The surface this nanobody covers is formed mainly by two helical stretches and the loop that follows one of them, where acidic side chains and an arginine lie among nonpolar residues and exposed backbone. It belongs to a catechol 2,3-dioxygenase-like enzyme of the lactoylglutathione lyase family, from Actinomycetota.

Target sequence: MFTAVGRTVLLVKDQDEALAFYRDVLGFTVLHDQVADGYRFLHIGLPGRTDGGLWLMPASGEDLARVGAQTGGQPLLVLYTGDLAAVRERLAEAGVEMWAEQRDAGGASLHFRDLYGNVIIAAQLDPAGSDPRG

Starting nanobody: DVQLVESGGGLVQAGGSLRLSCAASGFTFSSYGMYWGRQAPGKGREWVSGIGKSGRYAAYAKSVKGRFTISRDNAKNTLYLQMNNLKPEDTALYYCARFGTSSDPEDYWGQGTQVTVSS

Predicted complex (target, then binder):
């Protein structure tokens, strides 16, 4: 009986650079930032949430090849938003690659890449016309 | 009227360098993220590199990372692409672009400048 998906690992080259991107561009906040035995545990999440987040885990050696490619070019994350237009504007202000923007009766979405090239989908589910099944 | 005018293209040997410029007018340049794209003959457009409005954040396509550098000078309303260690597969029409906004959602593109890399 699990109660939450606590942390998903994101492999990073530099924890401070990754934190800066995820905090300053994507609006994440620090959930945990503590050093134990010479290792920095850095966890981030969305504002007002503590029951889920990302563990920004430094990669080394051969694992560096997986940074930006954890899912082989497929989406790594889907992030929900109440305002995709605001998300698009912030990503554009940061110079972030965006593509596959779609709008339909179920909502809107777009793809973008983080600082390492991981694919992320931003999605807005439109309650006014978003669910023809419900 | 939004205008984006690219320059600095040309013929260069493999391993050489070029610096592209994009002169922007008709909008407040410092308020917009910008990017470079390219289109090789017979292929679709490819995103090459983007830069945030302040110049603090920049991103690169995997094929050019470590060889190309995007920059901007907001005082001169100019976007740059420094291209080093050029390869024949970099041959393309290079264009600069301005990201759309929520009030004007379409991106705007220049006509482009040709870069040809000989082997």
């Amino acid at each position: 009986m699990f109660t939450a998906v606590g942390r998903t690992v994101l492999l990073v080259k530099d924890q401070d650079e990754a934190l800066a991107f995820y905090r300053d561009v994507l609006g994440f906040t620090v959930l945990h930032d503590q050093v134990a035995d010479g290792y920095r545990f850095l966890h981030i999440g969305l504002p007002g949430r503590t029951d889920g987040g990302l563990w920004l885990m430094p990669a080394s050696g051969e694992d560096l090849a997986r940074v930006g490619a954890q899912t082989g070019g497929q989406p790594l994350l889907v992030l929900y938003t109440g305002d995709l237009a605001a998300v698009r504007e912030r990503l554009a202000e940061a110079g972030v690659e965006m593509w596959a923007e779609q709008r339909d009766a179920g909502g809107a979405s777009l793809h973008f890449r983080d600082l390492y090239g991981n694919v992320i989908i931003a999605a807005q589910l439109d309650p006014a016309g978003s669910d023809p099944r419900g | 009227d939004v205008q984006l005018v690219e320059s600095g293209g040309g013929l260069v040997q493999a391993g050489g360098s070029l610096r592209l410029s994009c002169a922007a007018s008709g909008f407040t340049f410092s308020s917009y993220g910008m990017y470079w794209g390219r289109q090789a003959p017979g292929k679709g457009r490819e995103w090459v590199s983007g830069i945030g409005k302040s110049g603090r954040y920049a991103a690169y396509a995997k094929s050019v990372k470590g060889r190309f550098t995007i920059s901007r000078d907001n005082a001169k309303n100019t976007l740059y692409l420094q291209m080093n260690n050029l390869k024949p597969e970099d041959t393309a029409l290079y264009y600069c672009a301005r990201f759309g906004t929520s009030s004007d959602p379409e991106d705007y593109w220049g006509q482009g400048t040709q870069v040809t890399v000989s082997s």

All structures and binding effects here are computed, and only experiments could confirm them. Residues are numbered sequentially along each chain, without an antibody numbering scheme.

At the start, the binder's CDR2 makes backbone-to-backbone hydrogen bonds from Gly52 to target Ala94 and from Lys53 to target Glu93, with which Lys53 also forms a salt bridge. Binder Tyr57 hydrogen-bonds to target Asp24 and leans on Val25. In CDR3, Phe99 lies against target Ala92, Gly95 and Met98, Ser102 hydrogen-bonds to target Glu89, and Asp107 pairs with target Arg88. Framework Trp47 rests on target Glu97. Every change is made in the binder, and each mutant is built from and compared with the working design, the best one so far.

Following p.Gly52Ser and p.Phe99Tyr, how does the binder compare with the starting design? It is predicted to bind far worse, and the start remains the working design. The mutant cannot be placed reliably on the target, so neither the backbone bond to target Ala94 nor the ring's packing can be confirmed. Each change adds a hydroxyl-bearing group at a close contact, and this pair alone cannot show which is responsible.

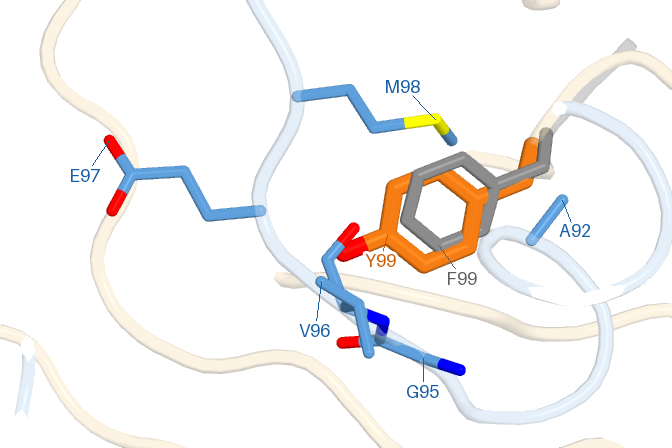
The p.Phe99Tyr change is overlaid on the earlier pose, with the old side chain gray, the new one orange, and target Ala92 and Gly95 to Met98 blue. These views use one predicted model apiece and draw its polar contacts as dashes; only those that persist from model to model count as bonds in the text.

We need a binder at least as good as the working design: does p.Asp107Glu clear that bar? No, its predicted binding falls far short, and Asp107 stays. The aspartate forms a salt bridge with target Arg88, whereas the mutant has no dependable bound structure. Glutamate keeps the charge and adds a methylene group, which suggests that reach or the shape of CDR3 matters here.

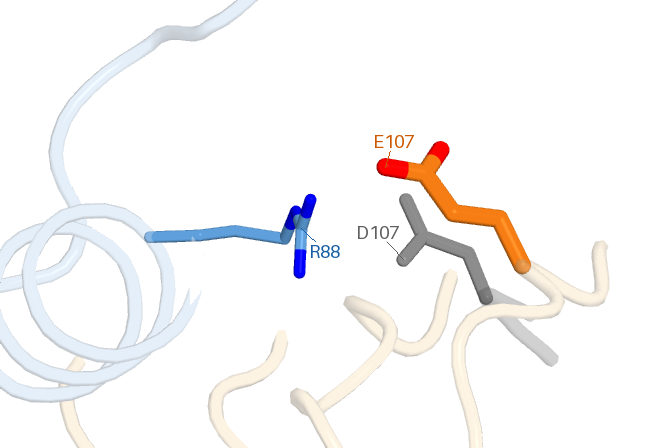
The p.Asp107Glu change is shown with target Arg88.

How would p.Gly50Ser alter the interaction with the target? It is expected to weaken it greatly, so it is set aside. Gly50 in CDR2 only grazes target Gly95, and with serine the binder's placement becomes uncertain. A light contact need not mean spare room, and even a small side chain may crowd this spot.

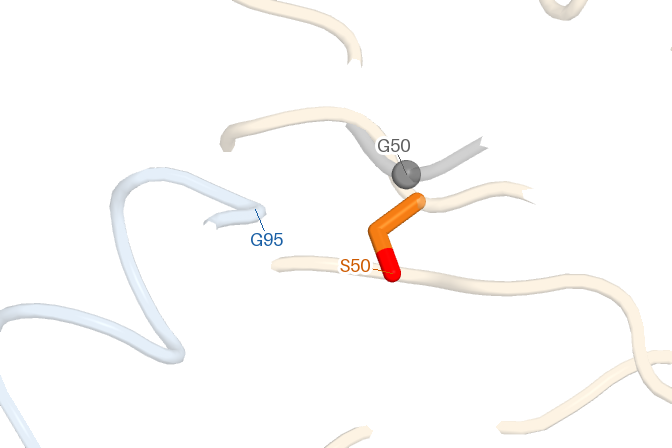
The p.Gly50Ser change is shown with target Gly95.

Are p.Tyr57Phe and p.Phe99Tyr together tolerated without loss of affinity? Yes, predicted affinity even improves, and this mutant becomes the working design. Without its hydroxyl, binder residue 57 gives up the hydrogen bond to target Asp24 and lies against Ala20 and Phe21 as well as Val25, a nonpolar patch suited to a plain ring. Binder Tyr99 retains the packing against target Ala92, Gly95 and Met98 and adds a hydrogen bond to the backbone of Val96.

Either change, or both, could supply the gain. Since Tyr99 is accommodated here, p.Gly52Ser becomes the likelier cause of the first mutant's loss.

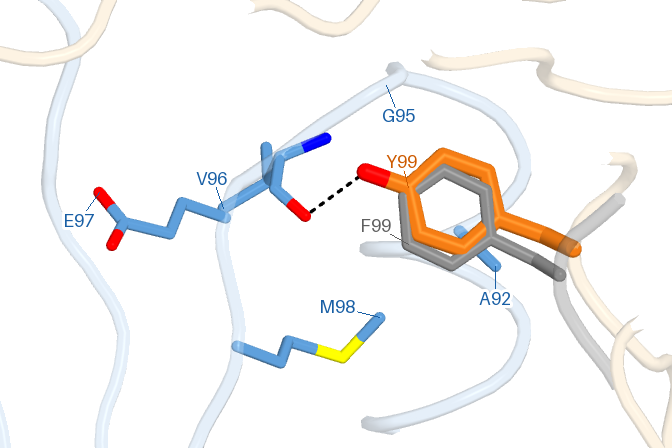
The p.Phe99Tyr change is shown with target Ala92, Gly95, Val96, Glu97 and Met98.

Assuming a mutant with p.Phe57Leu and p.Tyr99Ser were built, would it beat the working design? Probably not; its computed binding is far weaker, and both rings stay. No trustworthy complex emerges to replace the contacts with target Phe21, Met98 and their neighbors. Leucine lacks a flat face and serine is much shorter than tyrosine, so lost packing is plausible at either site.

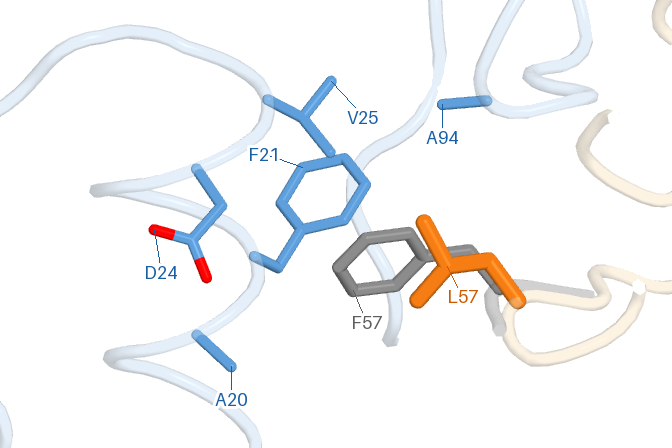
The p.Phe57Leu change is overlaid on the earlier pose beside target Ala20, Phe21, Asp24, Val25 and Ala94.

Can we tell whether p.Gly33Gln damages the interface? Yes, predicted binding suffers badly, and the change is dropped. Gly33 in CDR1 brushes target Ala92 and Glu93, while the glutamine mutant finds no clear seat. The likely difficulty is fitting a long side chain where the binder approaches the end of the target helix.

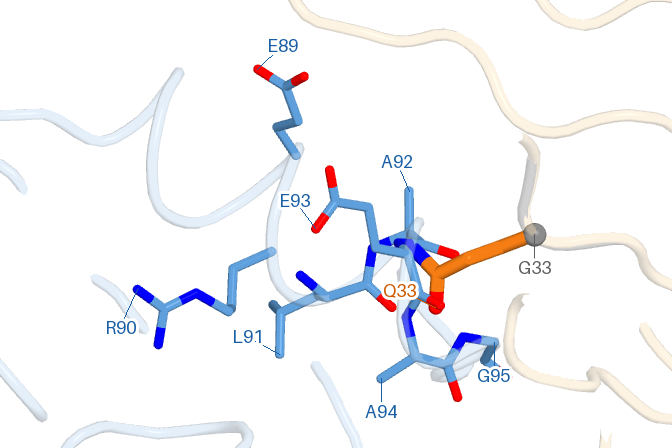
The p.Gly33Gln change is overlaid on the earlier pose beside target Glu89 to Gly95.

Following p.Ile51Ser, how does the binder compare with the working design? It is modelled as binding far worse, so Ile51 is kept. This CDR2 residue makes only glancing contact with target Ala94 and Gly95, and the mutant's contacts are unresolved. So slight a contact does not explain the loss; perhaps isoleucine's nonpolar bulk supports the loop from within.

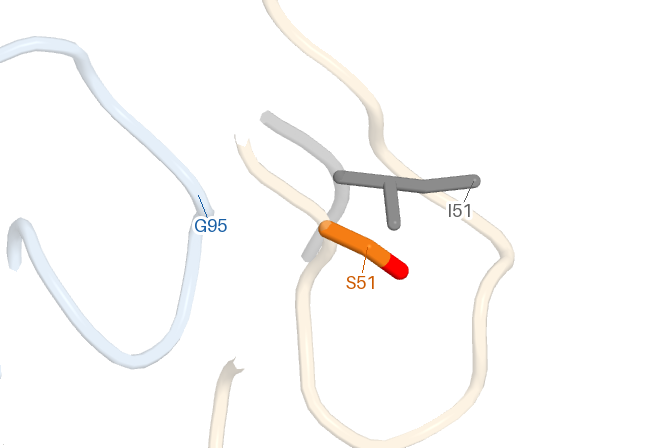
The p.Ile51Ser change is shown with target Gly95.

Does a mutant with p.Gly52Ser and p.Tyr99Arg at least match the working design? No, it is predicted to bind far less well, and neither change is kept. With no reliable arrangement of the complex, the bonds to the target backbone at Ala94 and Val96 are in doubt. Serine may disturb a CDR2 conformation that glycine allows, and arginine brings charge to a largely nonpolar patch, but their effects cannot be separated here.

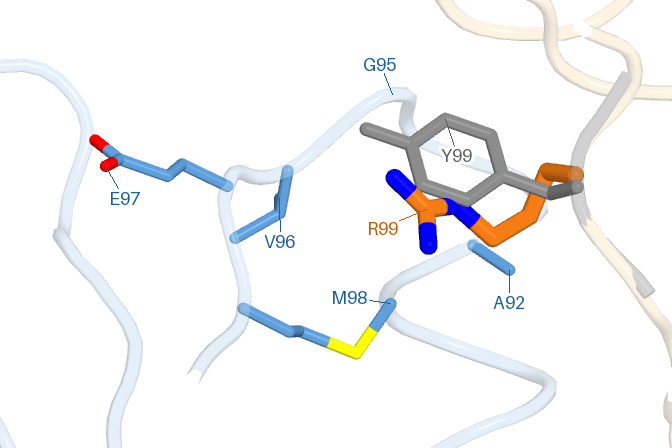
The p.Tyr99Arg change is overlaid on the earlier pose beside target Ala92 and Gly95 to Met98.

What would p.Tyr99Ala do to the interaction? It is predicted to weaken it sharply, and tyrosine stays. Alanine has neither the ring that covers target Ala92, Gly95 and Met98 nor the hydroxyl that reaches the Val96 backbone, and the binder no longer docks convincingly. Because this change comes alone, it is direct evidence that the modelled interface depends on this side chain.

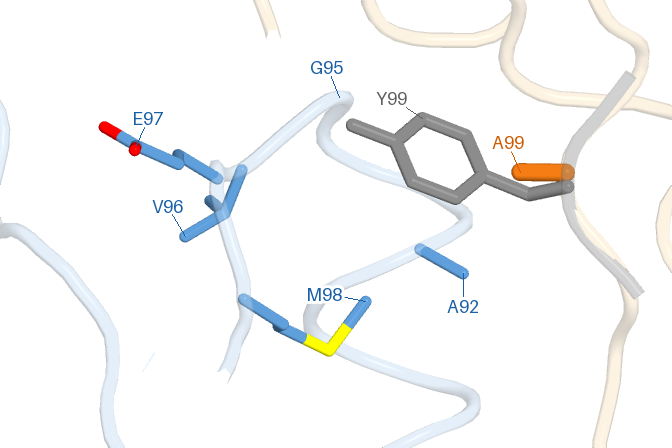
The p.Tyr99Ala change is overlaid on the earlier pose beside target Ala92 and Gly95 to Met98.

Is p.Tyr99Pro tolerated without loss of affinity? No, much of the predicted affinity is lost, and the working design stands. The bound position is again unclear. Proline's small ring is tied to its own backbone, so it probably cannot stand in for tyrosine against target Ala92 and Met98, and it may also distort CDR3.

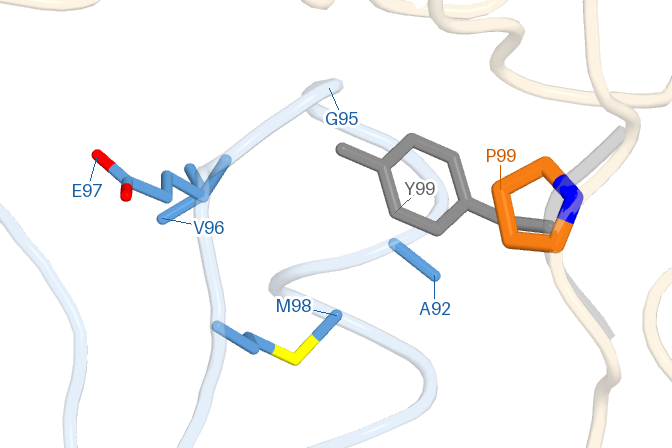
The p.Tyr99Pro change is overlaid on the earlier pose beside target Ala92 and Gly95 to Met98.

If the p.Ser102Tyr mutant were made, would it outdo the working design? Probably not; it is expected to bind worse, though less drastically than the earlier losses, and Ser102 remains. Serine hydrogen-bonds to target Glu89, whereas tyrosine rests against target Ala85 and Glu89 and bonds to Glu89 through its backbone. Binder Tyr99 also gains a hydrogen bond to the backbone of target Gly95. The added contacts do not explain the result, though a small polar group may simply suit the charged glutamate better than a bulky ring.

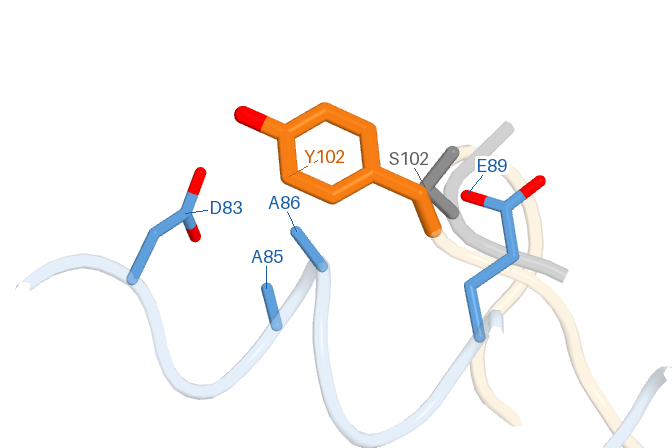
The p.Ser102Tyr change is shown with target Asp83, Ala85, Ala86 and Glu89.

Do p.Phe57Met and p.Tyr99Arg together damage the interface? Yes, computed binding suffers heavily, and both are discarded. Flexible chains replace the rings that meet target Phe21 and Met98, and the mutant has no well-defined place on the target. Losing rigid, flat surfaces is a reasonable explanation, although methionine's own share is unknown.

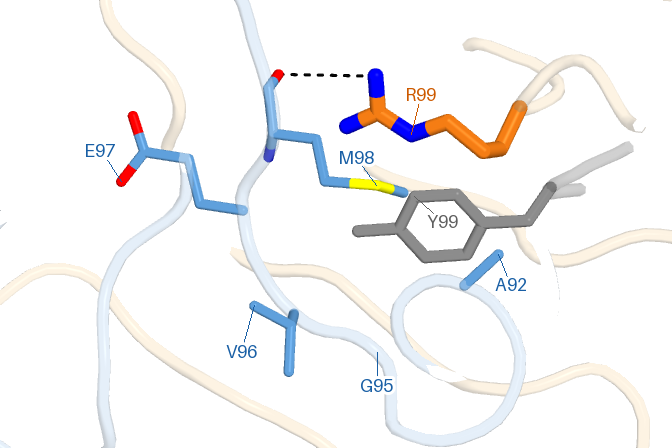
The p.Tyr99Arg change is shown with target Ala92 and Gly95 to Met98.

With p.Ile51Val and p.Tyr99Asn, how does binding compare with that of the working design? It is predicted to be far worse, so neither is carried forward. No credible bound structure is found. Valine only trims a residue that skims target Ala94 and Gly95, while asparagine removes the ring and is probably too short to reach target Val96. The alanine mutant points to position 99, without clearing valine.

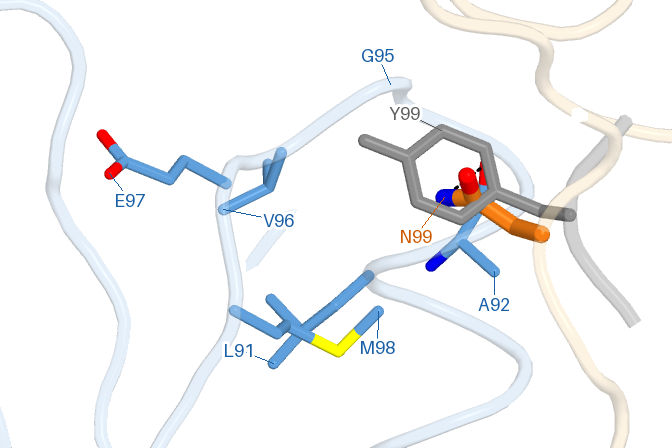
The p.Tyr99Asn change is shown with target Leu91, Ala92 and Gly95 to Met98.

If the working design sets the bar, does a mutant with p.Gly33Lys and p.Tyr99Asn clear it? No, its modelled binding falls far below, and it is set aside. Its new contacts cannot be read with any certainty. It combines two suspected liabilities: a long side chain near target Ala92 and Glu93, and the loss of the tyrosine's packing and hydrogen bond. Either might be enough.

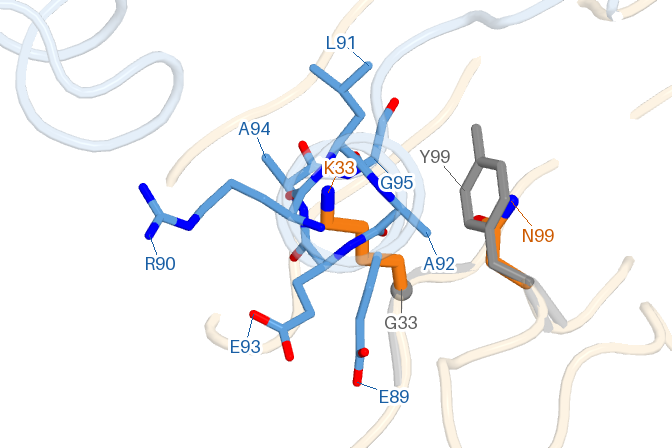
The p.Tyr99Asn and p.Gly33Lys changes are overlaid on the earlier pose beside target Glu89 to Gly95.

How would p.Ser54Asp with p.Tyr99Arg affect the interaction? The pair is expected to weaken it greatly, leaving the working design unchanged. Binder residue 54 in CDR2 has no lasting contact with the target in either form. Arg99 still touches target Ala92 and Met98, but loses the Gly95 packing and the Val96 hydrogen bond, and sits near the like charge of target Arg88. Repulsion and lost contacts plausibly outweigh a new hydrogen bond from the backbone of binder Gly100 to that same Arg88.

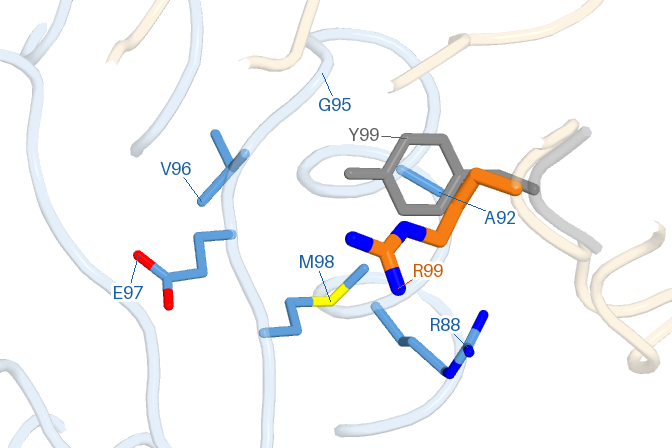
The p.Tyr99Arg change is shown with target Arg88, Ala92 and Gly95 to Met98.

Is p.Ser54Asp alone tolerated without loss of affinity? Yes, and predicted affinity improves greatly, making this the working design. Neither serine nor aspartate holds a persistent contact with the target, so direct contacts do not explain the gain; aspartate might help organize CDR2. The previous mutant differs from this one only by p.Tyr99Arg, which ties its loss to the arginine.

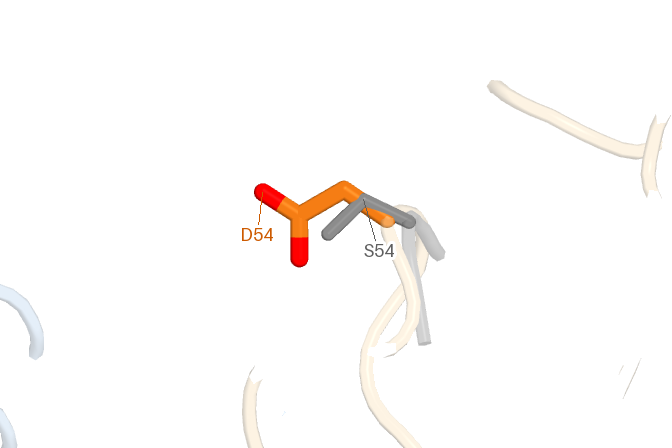
The p.Ser54Asp change is shown with no target residue near enough to draw.

The best design overall carries p.Ser54Asp, p.Tyr57Phe and p.Phe99Tyr, and is predicted to bind far better than the start.

Final nanobody: DVQLVESGGGLVQAGGSLRLSCAASGFTFSSYGMYWGRQAPGKGREWVSGIGKDGRFAAYAKSVKGRFTISRDNAKNTLYLQMNNLKPEDTALYYCARYGTSSDPEDYWGQGTQVTVSS

Its interface is modelled with confidence and preserves the starting contacts of binder Trp47, Gly52, Lys53 and Ser102. Binder Arg56 now forms a salt bridge with target Asp24, while the one between binder Asp107 and target Arg88 is no longer evident. Neither difference can be assigned to a particular change.

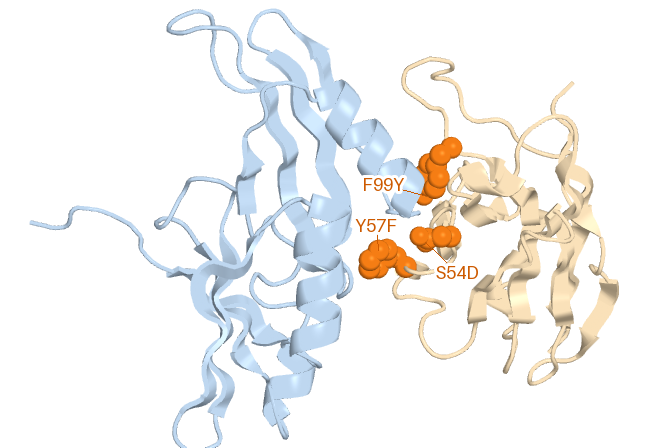
The final complex is shown with the target pale blue, the binder pale orange, and binder Asp54, Phe57 and Tyr99 as orange spheres.

For this target, the predictions favor aromatic rings at binder positions 57 and 99. Phenylalanine at 57 suits target Ala20, Phe21 and Val25, while tyrosine at 99 covers target Ala92, Gly95 and Met98 and reaches the Val96 backbone. Around them, the favored design has Gly52 and Lys53 bonded to the target backbone, positive side chains at 53 and 56 facing target Glu93 and Asp24, Trp47 against target Glu97, and a small polar serine at 102 for target Glu89. Aspartate is preferred at 54 despite having no steady partner on the target.

The predictions argue against small side chains, proline or arginine at binder position 99, and against tyrosine at 102. They also favor keeping glycine at 33, 50 and probably 52, isoleucine at 51 and aspartate at 107, since even a lightly touching residue or a conservative change can matter greatly at this site.